# A minibinder along a strand of a Helicobacter glycosyltransferase

A tyrosine on a beta strand is the landmark of this site on a glycosyltransferase family 2 protein from Helicobacter sp. An acidic loop leads into that strand, and a nearby helix offers both hydrophobic and basic side chains.

The target sequence: MAKQKVIATKATKNPPPPPHRKSPQKVAVAILIYNISTKYLKECVDSVLNQTNQNFEILLVDNGSTDLACKEMAKDYVCSDSRITLLHKRINEGATTGRELVISYFKGEIQAKHTKKENELSIFEITTENIYNIDFIHKNTEEKSLAKPDADYITFLDSDDV

The starting design, a 79-residue minibinder: SNYDVNIVMEKQGDRIIVYVVITSSEGKEWYVEESYPENTVVLDFTLVEKDGFLILTLFLKDGDRESVNEIYVLPDKNQ

Backbone model:
Amino acid sequence: MAKQKVIATKATKNPPPPPHRKSPQKVAVAILIYNISTKYLKECVDSVLNQTNQNFEILLVDNGSTDLACKEMAKDYVCSDSRITLLHKRINEGATTGRELVISYFKGEIQAKHTKKENELSIFEITTENIYNIDFIHKNTEEKSLAKPDADYITFLDSDDV
Amino acid sequence: SNYDVNIVMEKQGDRIIVYVVITSSEGKEWYVEESYPENTVVLDFTLVEKDGFLILTLFLKDGDRESVNEIYVLPDKNQ
């Protein structure tokens, strides 16, 4: 079992520097989407895009949305930033299954190949067993295969509408 | 394995930055840096090994709202 220990330092006048990393950590931020308002989707994605650490990737998981405005905004984000990947599920299987998909993707258990390009977006179809009902994957990339995410850790940005 | 977790919180503008250093008994270190709304406090944490990850769970409070953030760290990431 992991040892749990909290060593908290409070901010004081002229505090010592925090325990520092030598370089920015690469974070994978996962956002589960299901028919959420475009205002909320924008707030979630922009909060990551505007963070101080720019060494990130974003995994958007569309959990079977039917709202066209929601789907179009997610697609626009993928088109605008090559650090964003959009995984389209065929149906809503709930937040737990969506999180399991993200974990499996990060572990490299989901592989996909390029099948076509629509405008600037490459479309990938999975080549592994499709236990998560993935329809296809959008990414703004010239690569013919979908590389394993290269991040130091994964965090989830909660969506109240998932 | 045994791990130490060191958590430091720092206010930067209208945000609270939570810095976490996870250290193994062999001296390996993993770093997490997460930004939250300015009134956020870390109430507690857990760290477990599961499915090839170190899962750091932060228990957070922002005003009257409590939340949980699960952070999945790969302990054997090579370079």

All the structures and outcomes here come from computation, not from measurement.

In the starting model, binder V32 and E34 on strand 3 and I71 on strand 6 gather around that tyrosine, target Y153. Binder Y72 pairs its backbone with target I154 and rests against I103, I154 and F156. Binder F53 lies on the helix at target I103 and K107. Salt bridges join binder E70 to target R99, and binder K77 to target D150 and D152. Each round makes its swaps on the current lead, the best design so far.

## Strand 3 and its surroundings

Round 1 tries Y3Q+E34F. Once these swaps are in, the binder is predicted to hold the target far more loosely, so the starting design stays. Binder Y3, on strand 1, has no lasting contact, while E34 both hydrogen-bonds to target Y153 and lies against it. Phenylalanine cannot make that bond, which may matter, but the variant cannot be placed reliably on the target and neither swap can be singled out.

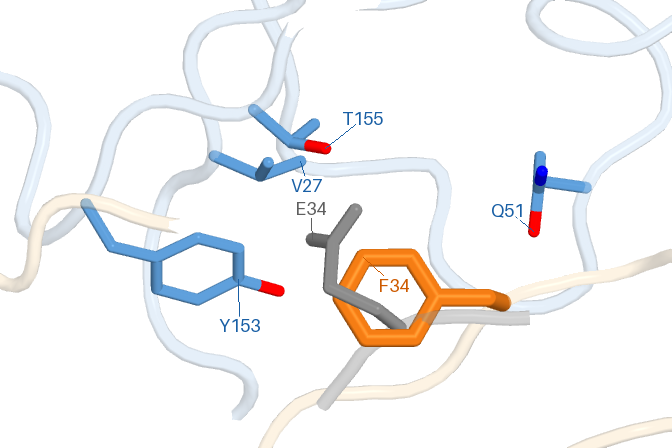
E34F near target V27, Q51, Y153 and T155, with the old side chain gray, the new one orange and the target's residues blue. These views use one predicted model apiece and draw its polar contacts as dashes; the discussion ignores those that don't recur across predictions.

In round 2, the model's answer for Y31N is essentially unaltered binding, and the swap is not kept. Binder Y31 leans on target Q25. Asparagine still does, and adds a backbone hydrogen bond to it, while binder E34 stops packing against target Y153. The ring at position 31 seems dispensable here.

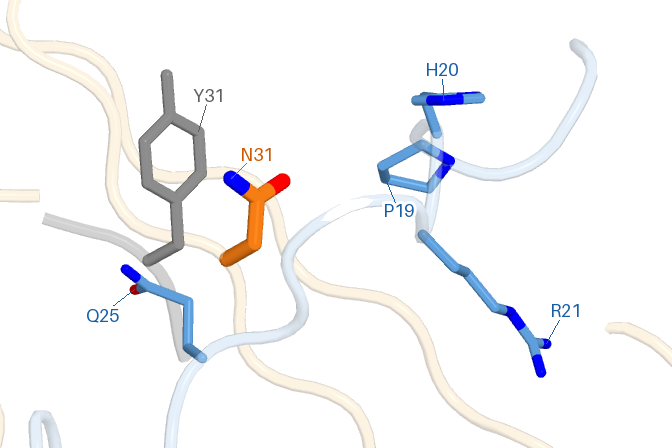
Y31N beside target P19, H20, R21 and Q25.

If F59K goes ahead in round 3, the current lead is expected to be roughly matched, so it stays. Neither side chain at this strand 5 position keeps hold of the target. The binder shifts, and its E34 trades packing against target Y153 for a hydrogen bond to T155, with no evident net gain.

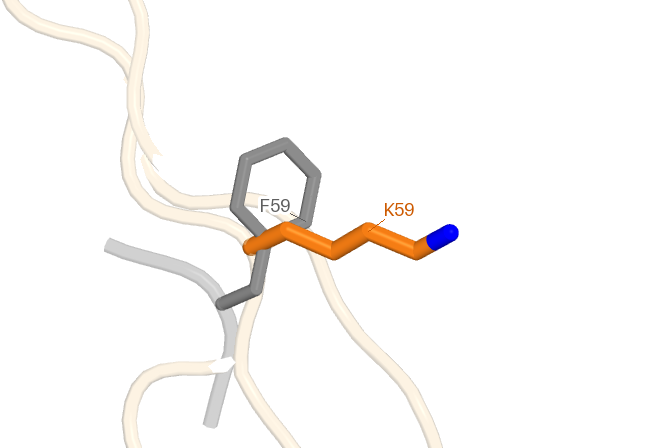
F59K, with no target residue near enough to draw.

Round 4 brings Y31I+V32A. With both in place, predicted binding is far weaker, and both are dropped. Binder residue 31 exchanges its packing against target Q25 for a backbone hydrogen bond, and A32 still touches target Y153. The binder moves: its F53 reaches target I154, but V21 leaves target P19 and E34 no longer packs against Y153. Since position 31 tolerates asparagine, I suspect the loss of valine's two methyl groups beside the tyrosine, though the pair does not prove it.

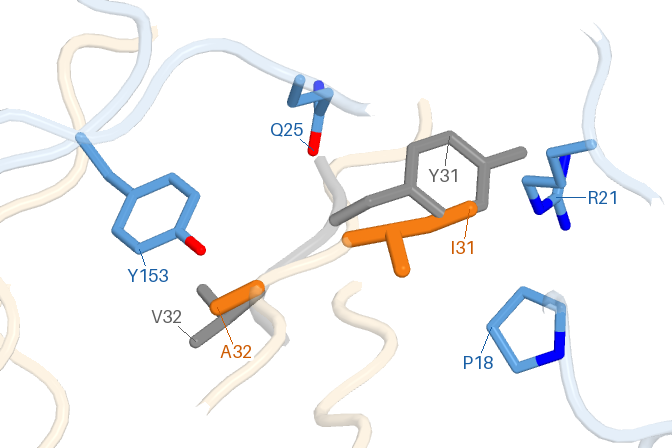
Y31I+V32A with target P18, R21, Q25 and Y153, the old binder laid onto the new pose.

For E33R, in round 5, the model returns improved binding, and this variant becomes the current lead. Binder E33 engages the target only through a backbone hydrogen bond to Y153. Arginine keeps that and adds a hydrogen bond to target T52, in a neighbouring loop. Elsewhere, binder F53 gains target I154 and binder V21 loses target P19. The likely benefit is a long side chain with hydrogen-bond donors at its tip, which reaches a partner that glutamate leaves unused.

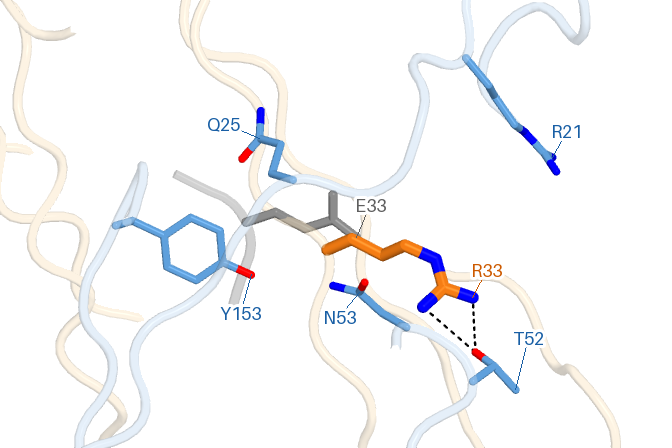
E33R among target R21, Q25, T52, N53 and Y153.

## The helix face and the loops beside it

If V68I+L74F goes ahead in round 6, the current lead is predicted to be outperformed by a wide margin, so both swaps join E33R. Binder position 68, on strand 6, makes no lasting contact before or after. In the following loop, L74 offers only a backbone-to-backbone hydrogen bond with target D152. Phenylalanine keeps it and settles against target F106, K107, A151, D152 and I154, bridging helix, loop and strand. Binder E34 also gains a hydrogen bond to target T155. A broad, flat ring covering this largely nonpolar patch is the natural explanation, although a share for V68I cannot be excluded.

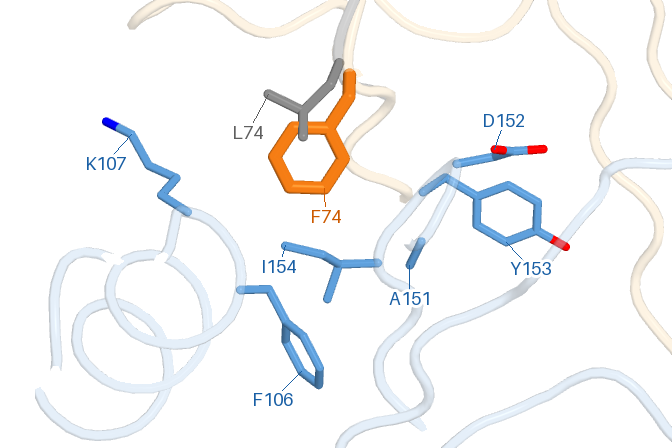
L74F with target F106, K107, A151, D152, Y153 and I154, the old binder laid onto the new pose.

Once D51S is made in round 7, the binder is predicted to bind much as before, and the current lead stands. By now this binder loop position only grazes target K107, whether as aspartate or as serine. The pose moves, but the negative charge appears to contribute little.

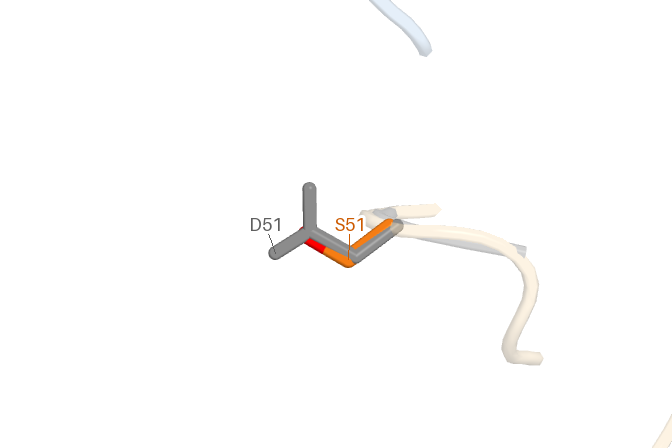
D51S, the old binder laid onto the new pose, with no target residue in drawing range.

Round 8 tests F53M, and the model reports badly impaired binding, so phenylalanine stays. From strand 5, binder F53 covers target I103, K107 and I154, whereas methionine reaches only I103. The binder shifts, losing the packing of its Y31 against target K22 and of its E34 against target Y153. Being hydrophobic seems insufficient here: a slim, flexible chain does not replace the face of a ring.

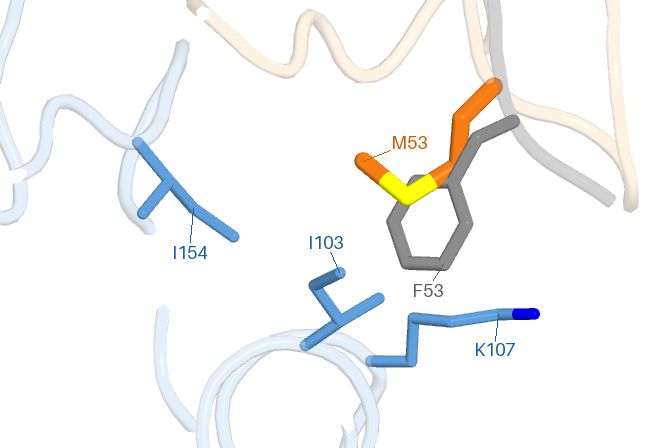
F53M against target I103, K107 and I154.

## Around target Y153 and I154

If E34Q goes ahead in round 9, the current lead is expected to remain the better binder, and it is retained. Binder E34 hydrogen-bonds to and packs against both target Y153 and T155. Glutamine keeps only the bond to T155, and new contacts from binder Y19 and Y31 to target P19 do not make up for it. The two side chains are nearly the same size, so I infer that a carboxylate, with two accepting oxygens, better suits this pair of hydroxyl-bearing residues.

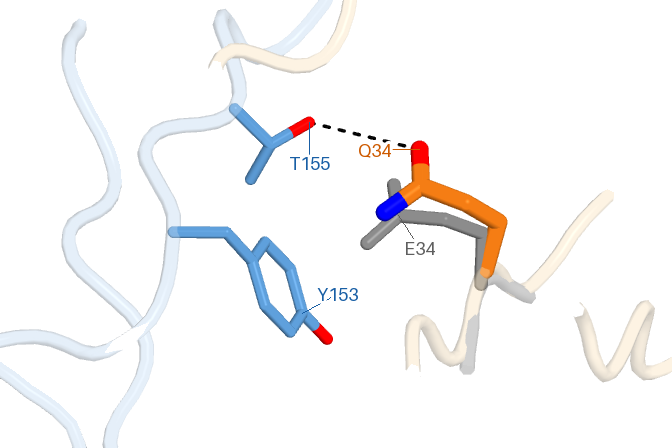
E34Q with target Y153 and T155, the old binder laid onto the new pose.

With V32E installed in round 10, predicted binding is far looser, and the swap is discarded. Binder V32 sits against target Y153, but the variant finds no dependable placement, leaving no new contacts to read. Presumably a charged group is costly where a compact hydrophobe meets the aromatic ring.

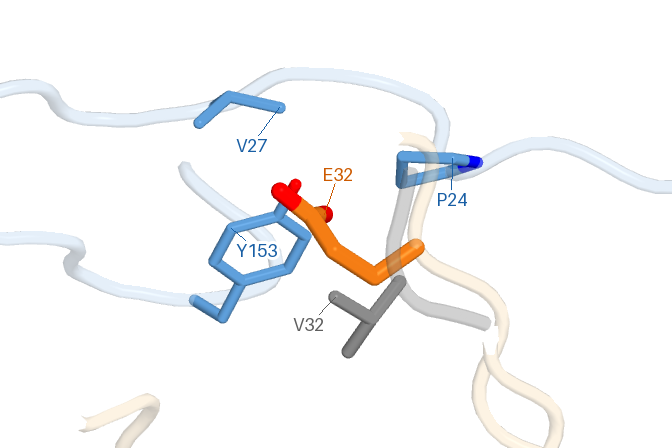
V32E near target P24, V27 and Y153, the variant laid onto the earlier design's pose.

The model's verdict on F53Y+N78F in round 11 is sharply impaired binding, and neither swap is kept. Binder Y53 still meets target I103 and K107 but gives up I154. In the binder's tail, N78 just brushes target D152, and F78 holds nothing steadily. Binder R33 also loses its bond to target T52. An added hydroxyl may fit poorly near the isoleucines, which would agree with methionine also losing I154, but the tail swap could contribute too.

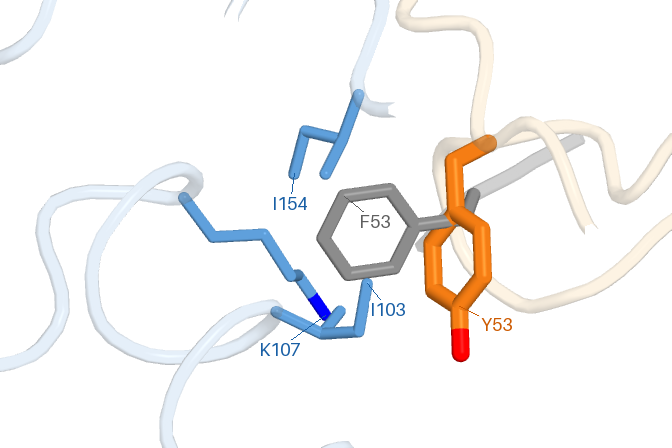
F53Y against target I103, K107 and I154.

Should V32A+F45W go ahead in round 12, the current lead is predicted to be much the better binder, so it stays. Binder A32 remains against target Y153, while on strand 4 tryptophan loses the contact F45 has with target Q4. Binder F74 gains target Y153 but loses K107, binder V73 leaves Y153, and binder Y31 leaves target K22. Both variants containing V32A fare very poorly, which suggests that the bulk of valine matters, though alanine is not tested alone in either.

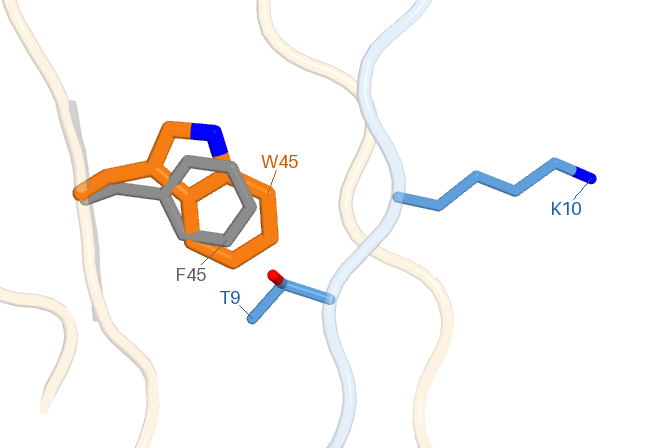
F45W near target T9 and K10, the old binder laid onto the new pose.

## The rim and the target's N-terminal stretch

Once Q12R is in, for round 13, modelled binding is about as before, and the swap is not carried forward. Binder Q12, on strand 1, has only a glancing contact with target T52. Arginine finds no steady partner in the shifted pose, so there seems little to lose here and nothing gained.

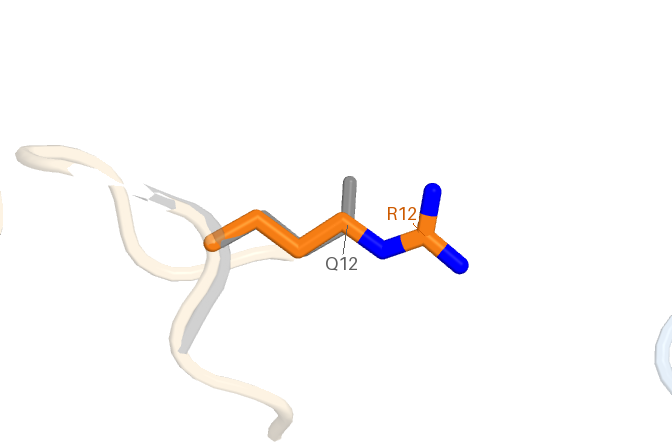
Q12R, the old binder laid onto the new pose, with no target residue close enough to show.

For M9N+F45Y in round 14, the model gives practically unchanged binding, and the current lead holds. Binder M9, on strand 1, pairs its backbone with target T9, and asparagine loses that bond. Tyrosine at binder position 45 only skims target Q4, where phenylalanine rests against it. Weakening both contacts at no clear cost suggests that they bear little load.

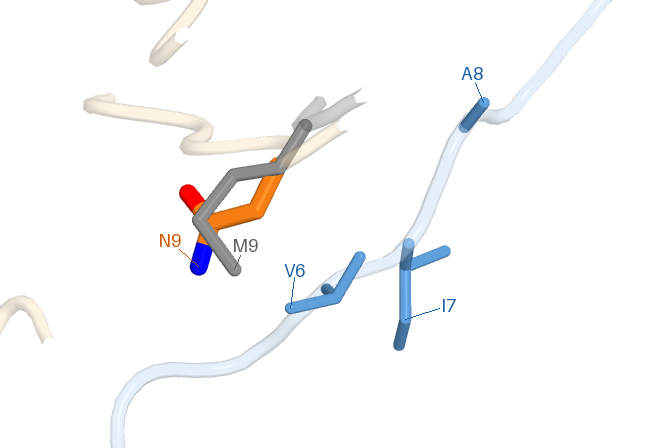
M9N alongside target V6, I7 and A8.

If E38K goes ahead in round 15, the current lead is expected to be about equalled, and glutamate stays. This binder loop residue has no persistent target contact with either charge. Binder K77 picks up a hydrogen bond to the backbone of target A151, without apparent benefit.

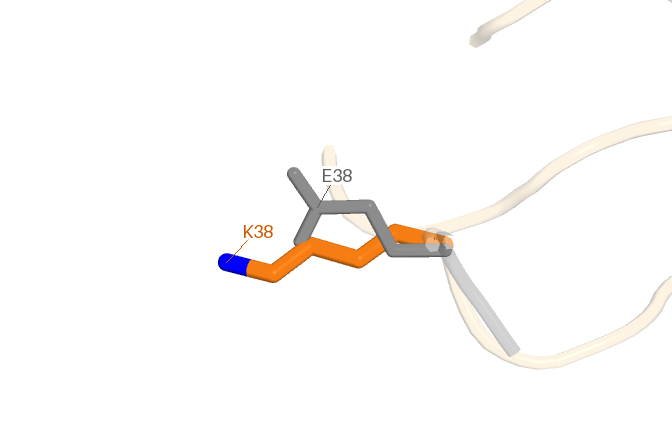
E38K, with no target residue near enough to appear.

With D4F made in round 16, the binder is predicted to hold on about as well as before, and the swap is left out. Binder D4, on strand 1, has no steady partner, and phenylalanine merely brushes target I7. As the pose shifts, binder Y19 gains target P18 and binder Y31 loses target K22. A ring apparently adds little without a surface to settle on.

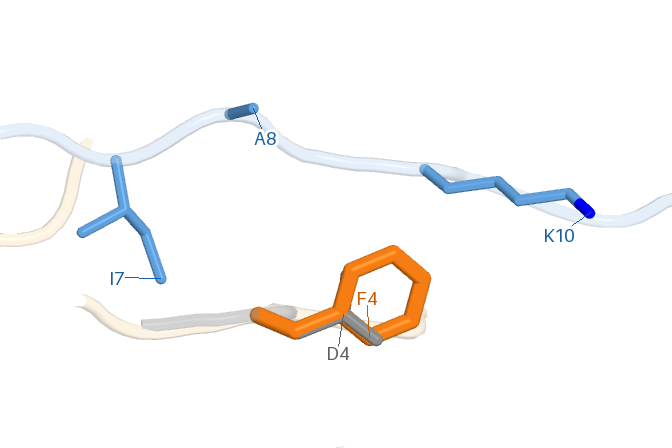
D4F near target I7, A8 and K10, the old binder laid onto the new pose.

## The patch beside target F106

Round 17 tries F74Y, for which the model shows greatly impaired binding, so phenylalanine stays. Binder Y74 keeps the backbone pairing with target D152 and the packing against F106, A151, D152 and I154. It even adds a hydrogen bond to the backbone of target F106, but the pose shifts and the ring trades target K107 for Y153. My reading is that making room for the hydroxyl, and stripping its water, costs more than the new bond repays.

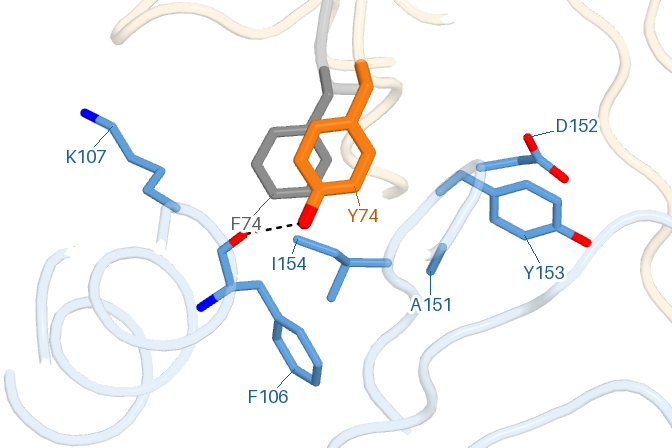
F74Y with target F106, K107, A151, D152, Y153 and I154, the old binder laid onto the new pose.

## The interface as a whole

The best design is E33R+V68I+L74F, predicted to bind far better than the start, with a confidently modelled interface.

Its sequence: SNYDVNIVMEKQGDRIIVYVVITSSEGKEWYVRESYPENTVVLDFTLVEKDGFLILTLFLKDGDRESINEIYVFPDKNQ

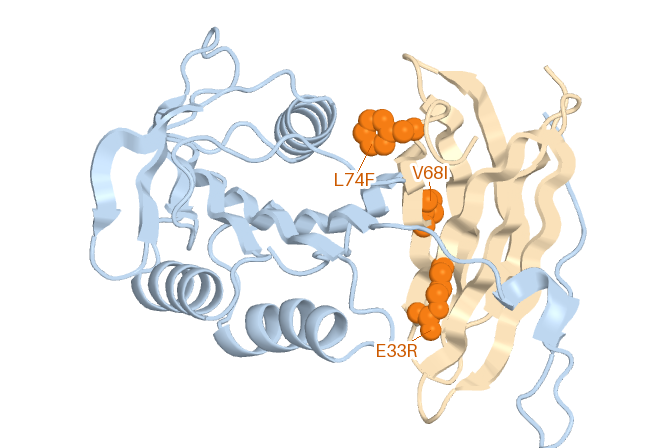
The whole final complex, target pale blue and binder pale orange, with the side chains that differ from the start as orange spheres.

The predictions favor a binder that pairs its backbone with target D152 and I154 and covers the adjoining helix with aromatic rings. Phenylalanine is the preferred residue among those tried at binder positions 53 and 74. Around target Y153, they favor a compact, branched hydrophobe such as valine at binder position 32, arginine at 33 to reach target T52, and glutamate at 34 to engage both Y153 and T155. Binder N69, I71 and Y72 and the salt bridges of E70 and K77 are part of both the first and final interfaces, though no swap tests them.

The predictions disfavor a charge at binder position 32, an amide at 34, methionine at 53 and tyrosine at 74. Alanine at 32, phenylalanine at 34 and tyrosine at 53 also look worth avoiding, but that evidence comes only from paired swaps. Changing charge at the rim makes little predicted difference, so the side chains to fit most carefully are those that meet target Y153 and the hydrophobic patch of I103, F106 and I154.